The target is the Activator of Hsp90 ATPase homologue 1/2-like C-terminal domain-containing protein from the Terrabacteria group.

Target sequence: MTTKDPNITAAIDGEPVAATLDPAADGYTLTMERQLDHPVDLVWAMLTDPAQLERWSPIVPDRALDSTGPASSRENPDDEPVDVEVLEVSAPTLLVHRWGPHRLTWRLTEEGDGTRLRLEHWFAERAEAPSFGAGWHVCFGGLTAALAHQEVGRAVGPLAMDYGWEQLHTRYADLLGAPTHAG

Starting minibinder, 70 residues: MIKLNFTEEEKKEIRRYIRRYKGISLMGMKFGDGYIFLEPKINHTIVYYFDKDGNLVKEEVFTLEEIAKD

A model of the two together, with the target as the first chain:
Amino acid sequence: MTTKDPNITAAIDGEPVAATLDPAADGYTLTMERQLDHPVDLVWAMLTDPAQLERWSPIVPDRALDSTGPASSRENPDDEPVDVEVLEVSAPTLLVHRWGPHRLTWRLTEEGDGTRLRLEHWFAERAEAPSFGAGWHVCFGGLTAALAHQEVGRAVGPLAMDYGWEQLHTRYADLLGAPTHAG
Amino acid sequence: MIKLNFTEEEKKEIRRYIRRYKGISLMGMKFGDGYIFLEPKINHTIVYYFDKDGNLVKEEVFTLEEIAKD
């Protein structure tokens, strides 16, 4: 029953390995983009509404991420809660929130009948970049399938290995010129 | 489905990884010839090891006491 979701697989395979990595403050920002064939308000709901986030995202907040202030993420009651405090929000185009010791910035731009999504993910250790690149590539496959109401299950954490995370990790490491291990 | 346990040398490296990446479920890491993933819980972390062929071959619970070792 936990077989691969073909819609998630197709979405993953349909996207090139593409990202940039730039120094920022005392760390690095990984930038990834997706062109989504859905209106900005729908994509915004996928980034902010806990019911929508739990369909595709490693982040499942305890409230909608539509106002600044504290927020906590956990998928199950026995999970370690993760700080996802909202630092800045301007619906439907900008969301900035913590992710533990990291920071995520989500930017949405209307493009034609669709939406350009940009993720800027700040983290301290350059060596982590391939892992985040691979991880988000898989999760964005889930996002694409969820937007089309075609997802079956989630592709987060260790389940990403069912979707080629290992090969993606190598390809993002090659792309970004980063080591493939935590140092 | 029998999962092997990590050696003590492997556990030392994994404890460092858990402390560094705790709370972020997207954190896969190259480990030996394969990869590990973390599932952090309130009172423990579950660690999954996949070999170079993508097979899940080790799965072990790291208690808070184990994670705190150094």
């Amino acid at each position: 029953m936990t077989t691969k979701d073909p819609n998630i697989t197709a979405a993953i395979d349909g996207e090139p390995v593409a990202a940039t990595l730039d120094p920022a403050a005392d760390g690095y920002t990984l930038t990834m983009e997706r062109q989504l064939d859905h209106p900005v308000d729908l994509v915004w709901a996928m980034l902010t509404d806990p019911a929508q986030l739990e369909r595709w995202s490693p982040i499942v907040p305890d409230r909608a991420l539509d106002s600044t202030g504290p927020a906590s993420s956990r998928e199950n009651p026995d999970d370690e809660p993760v700080d996802v405090e909202v630092l800045e929000v301007s619906a439907p185009t900008l969301l900035v929130h913590r992710w533990g010791p990291h920071r995520l910035t989500w930017r949405l731009t209307e493009e034609g009948d669709g939406t350009r999504l940009r993720l800027e993910h700040w983290f301290a250790e350059r060596a982590e970049a391939p892992s985040f690149g691979a991880g988000w590539h898989v999760c964005f496959g889930g996002l694409t399938a969820a937007l089309a109401h075609q997802e079956v299950g989630r592709a987060v954490g260790p389940l990403a290995m069912d979707y080629g995370w290992e090969q993606l990790h190598t390809r993002y490491a090659d792309l970004l010129g980063a080591p493939t291990h935590a140092g | 489905m029998i999962k092997l346990n990590f050696t003590e040398e492997e556990k030392k490296e994994i404890r460092r990884y858990i402390r560094r990446y705790k709370g972020i479920s997207l954190m896969g890491m190259k480990f030996g010839d394969g990869y590990i993933f973390l599932e952090p819980k309130i009172n423990h972390t579950i660690v999954y090891y996949f070999d170079k062929d993508g097979n899940l071959v080790k799965e072990e619970v790291f208690t808070l006491e184990e994670i705190a070792k150094d």

Every structure and binding effect described here was computed, and none was measured.

## Step 1: H44→Y

The first edit was H44→Y, in the binder's second strand, where the histidine had no lasting contact with the target.

Carrying H44→Y, the binder was predicted to bind about as well as the starting design, which stayed the incumbent. The tyrosine only grazed target D78, and binder K41 stopped packing against target D79. This position probably lay too far out for a larger ring to help.

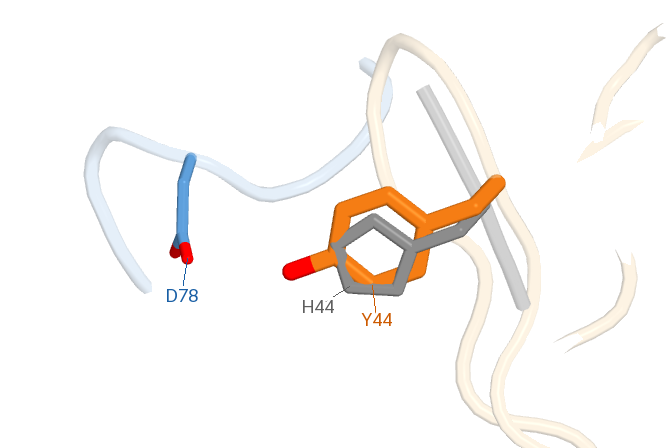
H44→Y beside target D78, with the old side chain in gray, the new one in orange and the target in blue. Throughout, dashed lines are the polar contacts of just the one model drawn; the text goes by what most predictions agree on, which may be fewer bonds.

## Step 2: R20→Q and S25→Y

R20, in the binder's first helix, brushed target E128 and G183. S25, in the following loop, lightly touched target P58, W99 and G157.

From what the model said, R20→Q with S25→Y likely had little effect on binding, so neither was kept. Q20 hydrogen-bonded to target E128, but Y25 merely skimmed target D79 and W99, apparently finding no snug place for its ring. Binder K41 again lost its packing with target D79.

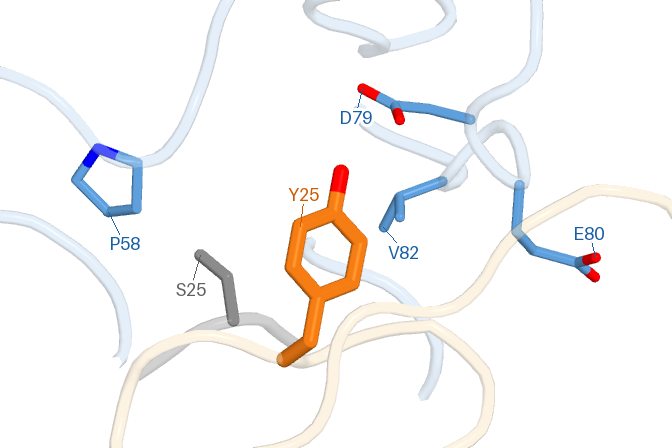
S25→Y with target P58, D79, E80 and V82.

## Step 3: I24→V and K41→E

Both edits fell in binder loops. I24 rested against target W99, P101 and H102, while K41 formed salt bridges with target D78 and D79.

Judged against the incumbent, I24→V with K41→E conferred diminished predicted binding and was dropped. The shorter valine no longer reached target P101, and E41 put a negative charge beside the target's aspartates. Trading attraction for repulsion was a plausible cause, though the lost hydrophobic contact may also have mattered.

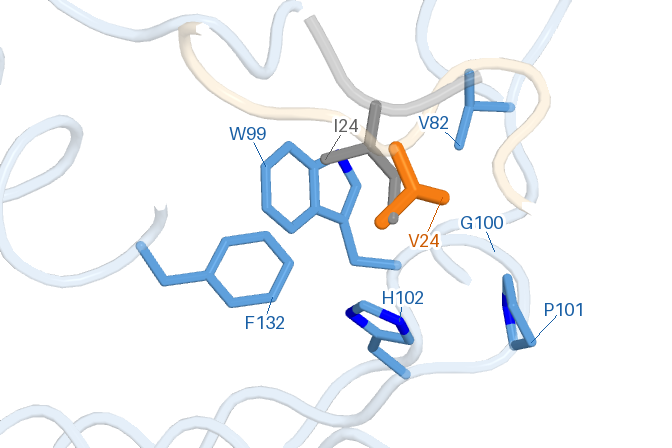
I24→V near target W99, P101 and H102.

## Step 4: M27→F and G28→L

In the binder loop after the first helix, M27 lay against target E128 and F132, and G28 made a backbone hydrogen bond to target S131.

The model's output for M27→F with G28→L was impaired binding, and the incumbent stood. F27 kept only target F132. L28 preserved the hydrogen bond and reached target M161 and W165, but binder F37 lost those same partners, and binder K22 left target E80. The leucine may have crowded F37 out of its place.

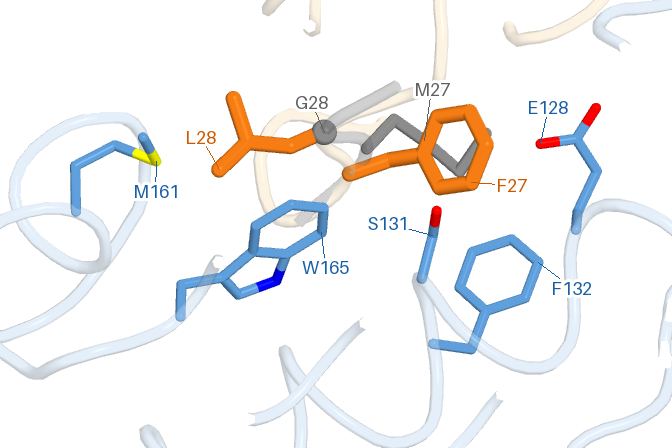
M27→F and G28→L among target E128, S131, F132, M161 and W165.

## Step 5: M27→F and K41→R

Here M27→F, at the binder's contact with target E128 and F132, was paired with K41→R, at its salt bridges to target D78 and D79.

Here is what the pair did in the model: it left affinity about unchanged, and was not adopted. F27 settled among target W99, F132, G135 and W136, and binder E39 gained contact with target P158. R41 still touched both aspartates but bridged only to D79. Phenylalanine could evidently fit at 27, which cast suspicion on G28→L in step 4 without proving it responsible.

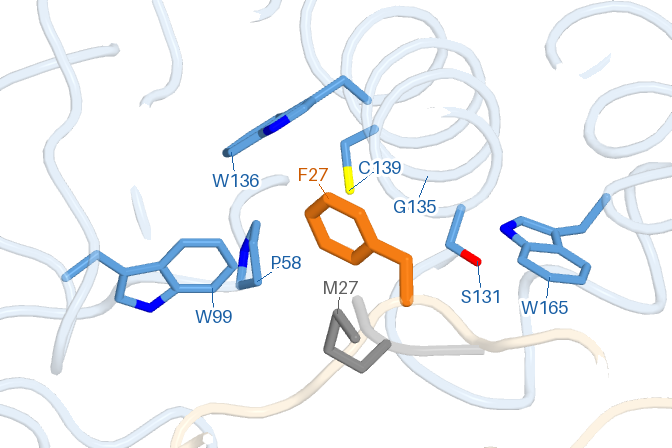
M27→F with target W99, G135, W136 and their neighbors.

## Step 6: K22→Y and F37→T

Binder K22, in a loop, leaned on target E80. F37, in the binder's first strand, covered target G157, P158, M161 and W165.

Introducing K22→Y and F37→T brought a steep decline in predicted binding, and both were discarded. The model could no longer place the binder reliably, so there were no new contacts to read. A small, polar threonine would be a poor cover for that hydrophobic patch, but removing the positive charge near target E80 could have contributed.

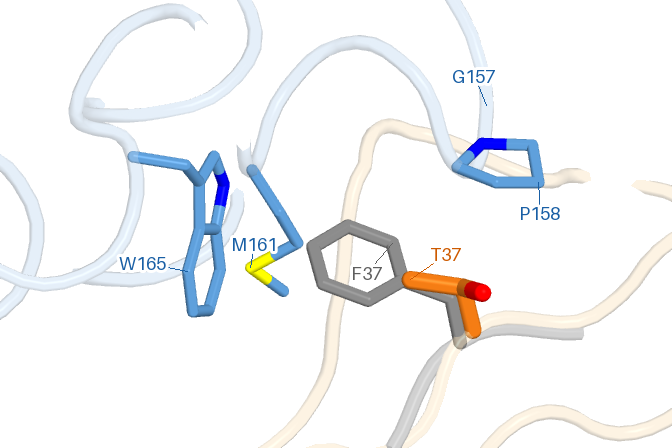
F37→T with target G157, P158, M161 and W165.

## Step 7: F37→Y and I42→V

F37→Y added a hydroxyl to the binder ring lying over target G157, P158, M161 and W165. I42→V shortened a binder loop residue that both packed against target D78 and shared a backbone hydrogen bond with it.

Carrying these edits, the binder was predicted to bind worse than the incumbent, which remained. Y37 lost target M161 and W165, and V42 kept only the hydrogen bond. Binder L26 also left target W99 and W136, while binder M27 swapped target F132 for C139. The hydroxyl may have been unwelcome on a nonpolar surface, though the valine's share was unknown.

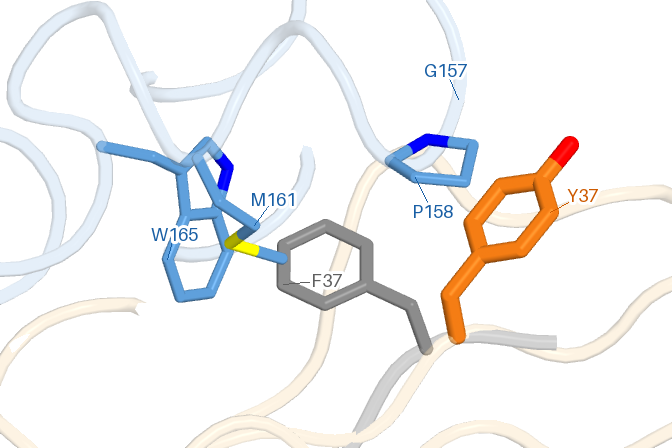
F37→Y with target G157, P158, M161 and W165.

## Step 8: F50→L

F50, in the binder's second strand, sat against target P158 and M161, sharing that surface with binder F37.

From what the model said, F50→L likely diminished binding severely, and it was rejected. No dependable bound arrangement emerged. Since leucine is also hydrophobic and the edit came alone, greasiness was apparently not enough: the ring's size and flat shape probably mattered, either against the target or in supporting the binder's own fold.

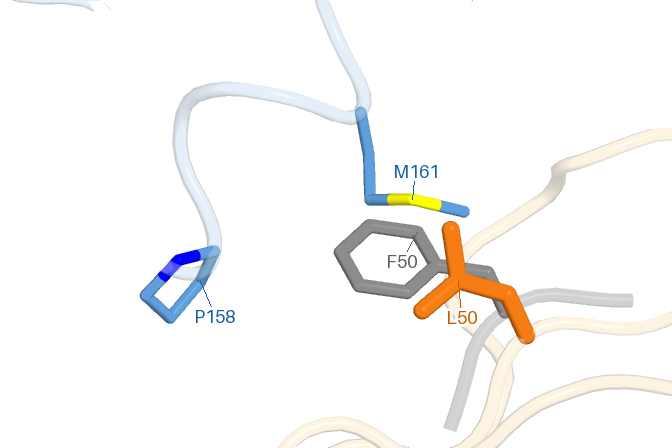
F50→L beside target P158 and M161.

## Step 9: S25→P

S25→P replaced the binder loop serine that had only glancing contact with target P58, W99 and G157.

Judged against the incumbent, S25→P conferred greatly improved predicted binding, and this design became the new incumbent. P25 nestled against target W99 and H102, and the loop's contacts shifted around it. Binder I24 and L26 gave up target W99, binder M27 gained it, and binder K22 lost its packing with target E80. Proline restricts the backbone and stacks well against aromatic rings, so it may have both steadied the loop and supplied a fitting surface.

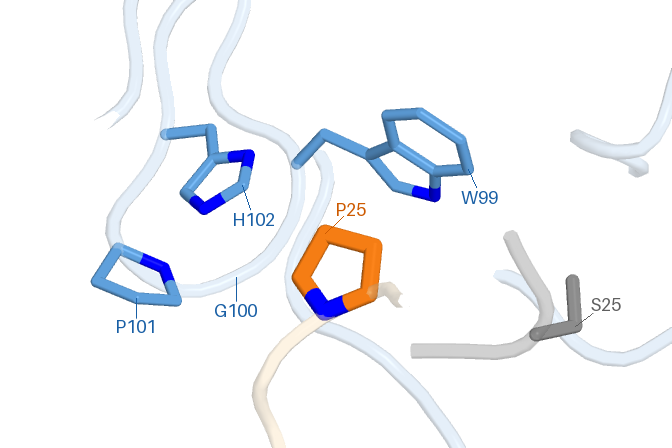
S25→P near target W99 and H102, with the old binder laid onto the new pose.

## Step 10: G23→N

G23, in the same binder loop, sat just within reach of target E80, G100 and P101.

The model's output for G23→N was impaired binding, so the glycine stayed. The asparagine made the same faint contacts, while binder M27 slipped away from target W136. The local contacts did not explain the decline, but glycine allows backbone angles that other residues find costly, and the loop may have relied on that.

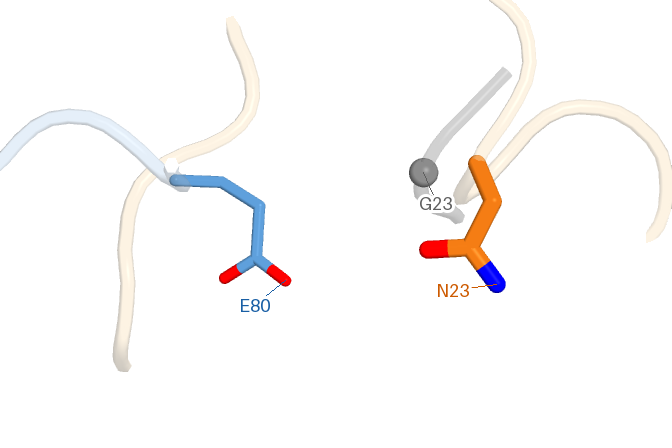
G23→N beside target E80.

## Step 11: P25→L and L26→I

In the incumbent's loop, P25 rested on target W99 and H102, while L26 now only brushed target F132.

Here is what P25→L with L26→I did to the binder: it sharply lowered predicted affinity, and was set aside. L25 only skimmed target P58, W99 and G157, as the original serine had. I26 met target P58 and W99, binder I24 regained target W99, and binder K30 lost target H169 and T180. The loop seemed to revert toward its starting arrangement, suggesting that hydrophobic bulk could not replace proline's shape, although L26→I was not tested alone.

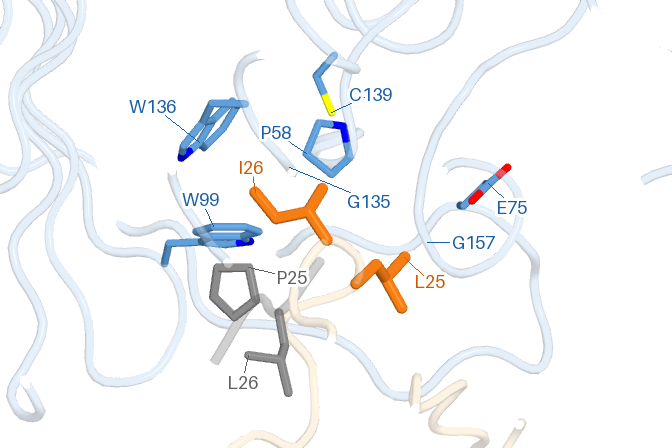
P25→L and L26→I near target P58, W99 and G157, with the old binder laid onto the new pose.

## Step 12: K30→R

Binder K30, farther along the loop, lay against target H169 and T180.

Introducing K30→R produced no real shift in predicted binding, and the lysine was retained. The arginine kept target H169 but lost T180. Both side chains are long and positively charged, which probably made them near equivalents here.

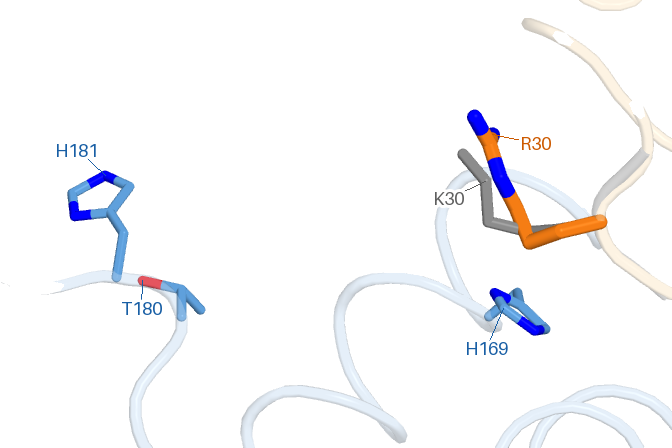
K30→R with target H169, T180 and H181.

## Step 13: P25→A and M27→F

Binder P25 touched target W99 and H102. Binder M27 now sat among target W99, F132, G135 and W136, with a backbone hydrogen bond to target W165.

Carrying P25→A and M27→F, the binder was expected to bind worse than the incumbent, and neither edit survived. A25 had no stable contact with the target. F27 retained the methionine's packing partners but not the hydrogen bond. Given that F27 appeared tolerated in step 5, losing the proline was the likelier cause.

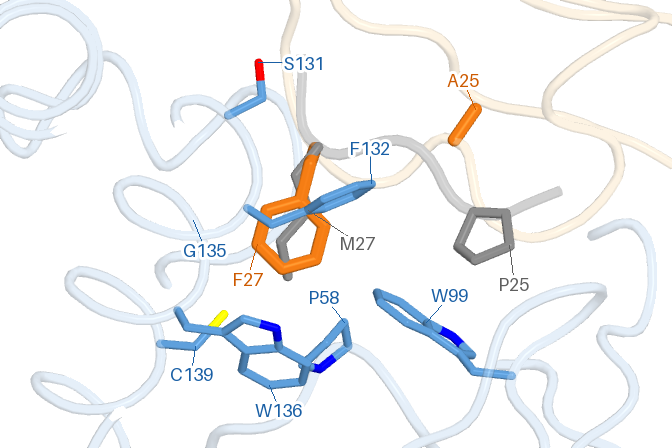
P25→A and M27→F near target W99, F132, G135 and W136.

## Step 14: Y17→D and F37→V

Y17, in the binder's first helix, hydrogen-bonded to the backbone of target A182 and G183 and lay against the latter. Binder F37 still spanned target G157, P158, M161 and W165.

From what the model said, Y17→D with F37→V likely weakened binding a great deal, and the pair was dropped. D17 lost touch with the target, and V37 reached only target P158 and M161. Binder Y35 picked up target M161, but binder P25 lost target H102, and binder M27 lost target W99 and F132. Removing both rings seemed to loosen the loop as well, and the blame could not be divided.

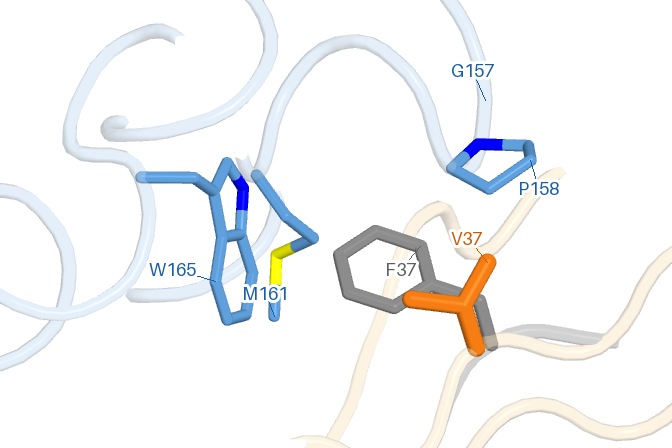
F37→V with target G157, P158, M161 and W165.

## Step 15: Y17→F and V57→I

Y17→F removed the hydroxyl from the binder residue that bonded to the backbone of target A182 and G183. V57→I enlarged a residue in the binder's third strand that had no consistent target contact.

Judged against the incumbent, the pair conferred improved predicted binding, and both edits were carried forward. F17 just grazed target A182, and I57 stayed off the interface. Binder M29 gained contact with target E128, and binder E39 no longer sat near the like charge of target D79, though binder R20 lost a salt bridge to target E125. The contacts offered no clear explanation; eased repulsion or better packing within the binder was possible, and neither edit could be credited alone.

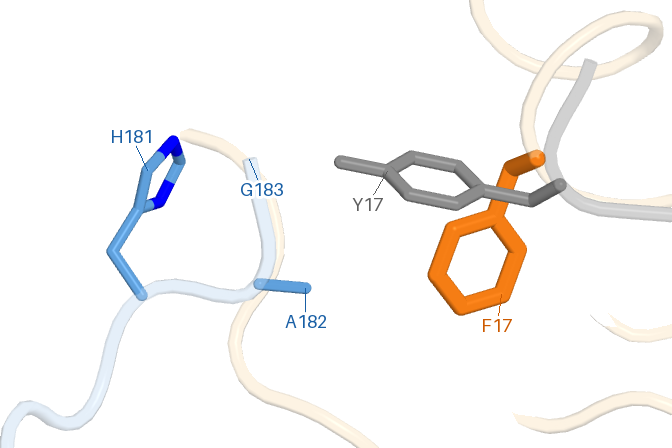
Y17→F near target H181, A182 and G183.

## Step 16: F37→V and F50→Y

These edits changed both binder phenylalanines over target P158 and M161, of which F37 also reached target G157 and W165.

The model's output for F37→V with F50→Y was heavily impaired binding, and the incumbent held. V37 lost target G157 and W165, and Y50 lost target P158. Binder P25 left target H102, and binder M27 left target W99 and W136. New contacts from binder R20, I24 and Y35, to target E125, H102 and H169 respectively, did not compensate. The resemblance to step 14 suggested that a small residue at 37 unsettled the loop, though the tyrosine may have added to the loss.

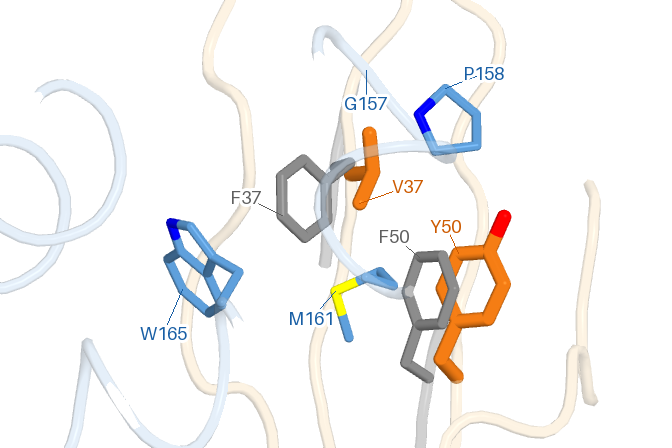
F37→V and F50→Y with target G157, P158, M161 and W165.

## What this target wants

The best design came from step 15 and carried S25→P, Y17→F and V57→I. It was predicted to bind far better than the start, with a confidently modelled interface.

Final sequence: MIKLNFTEEEKKEIRRFIRRYKGIPLMGMKFGDGYIFLEPKINHTIVYYFDKDGNLIKEEVFTLEEIAKD

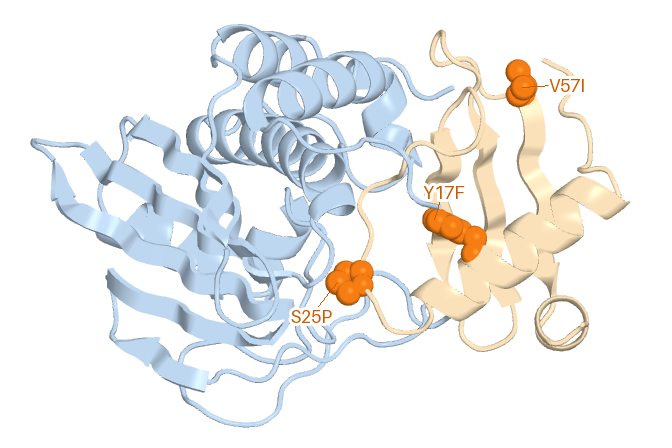
The final complex, with the target in pale blue, the binder in pale orange and the side chains that differ from the start as orange spheres.

The predictions favor phenylalanine at binder positions 37 and 50, covering the target's hydrophobic patch around P158, M161 and W165, flanked by binder Y35 and Y48. Every design that changed either phenylalanine fared worse, although only F50→L was tested alone.

In the binder loop, they favor proline at 25 against target W99 and H102, and a large hydrophobic residue at 27 among target W99, F132, G135 and W136. Glycine appears preferable at 23, and probably at 28, whose backbone bonds to target S131.

Along the target's acidic D78 to E80 stretch, they favor positive side chains at binder 41 and probably 22, together with backbone hydrogen bonds from binder P40 and I42. At binder 17, the favored design keeps a ring but does without the hydroxyl.

The changes to avoid, by these predictions, are smaller or more polar replacements for the paired phenylalanines, loss of the proline, side chains added at the loop glycines, and negative charge facing the target's aspartates.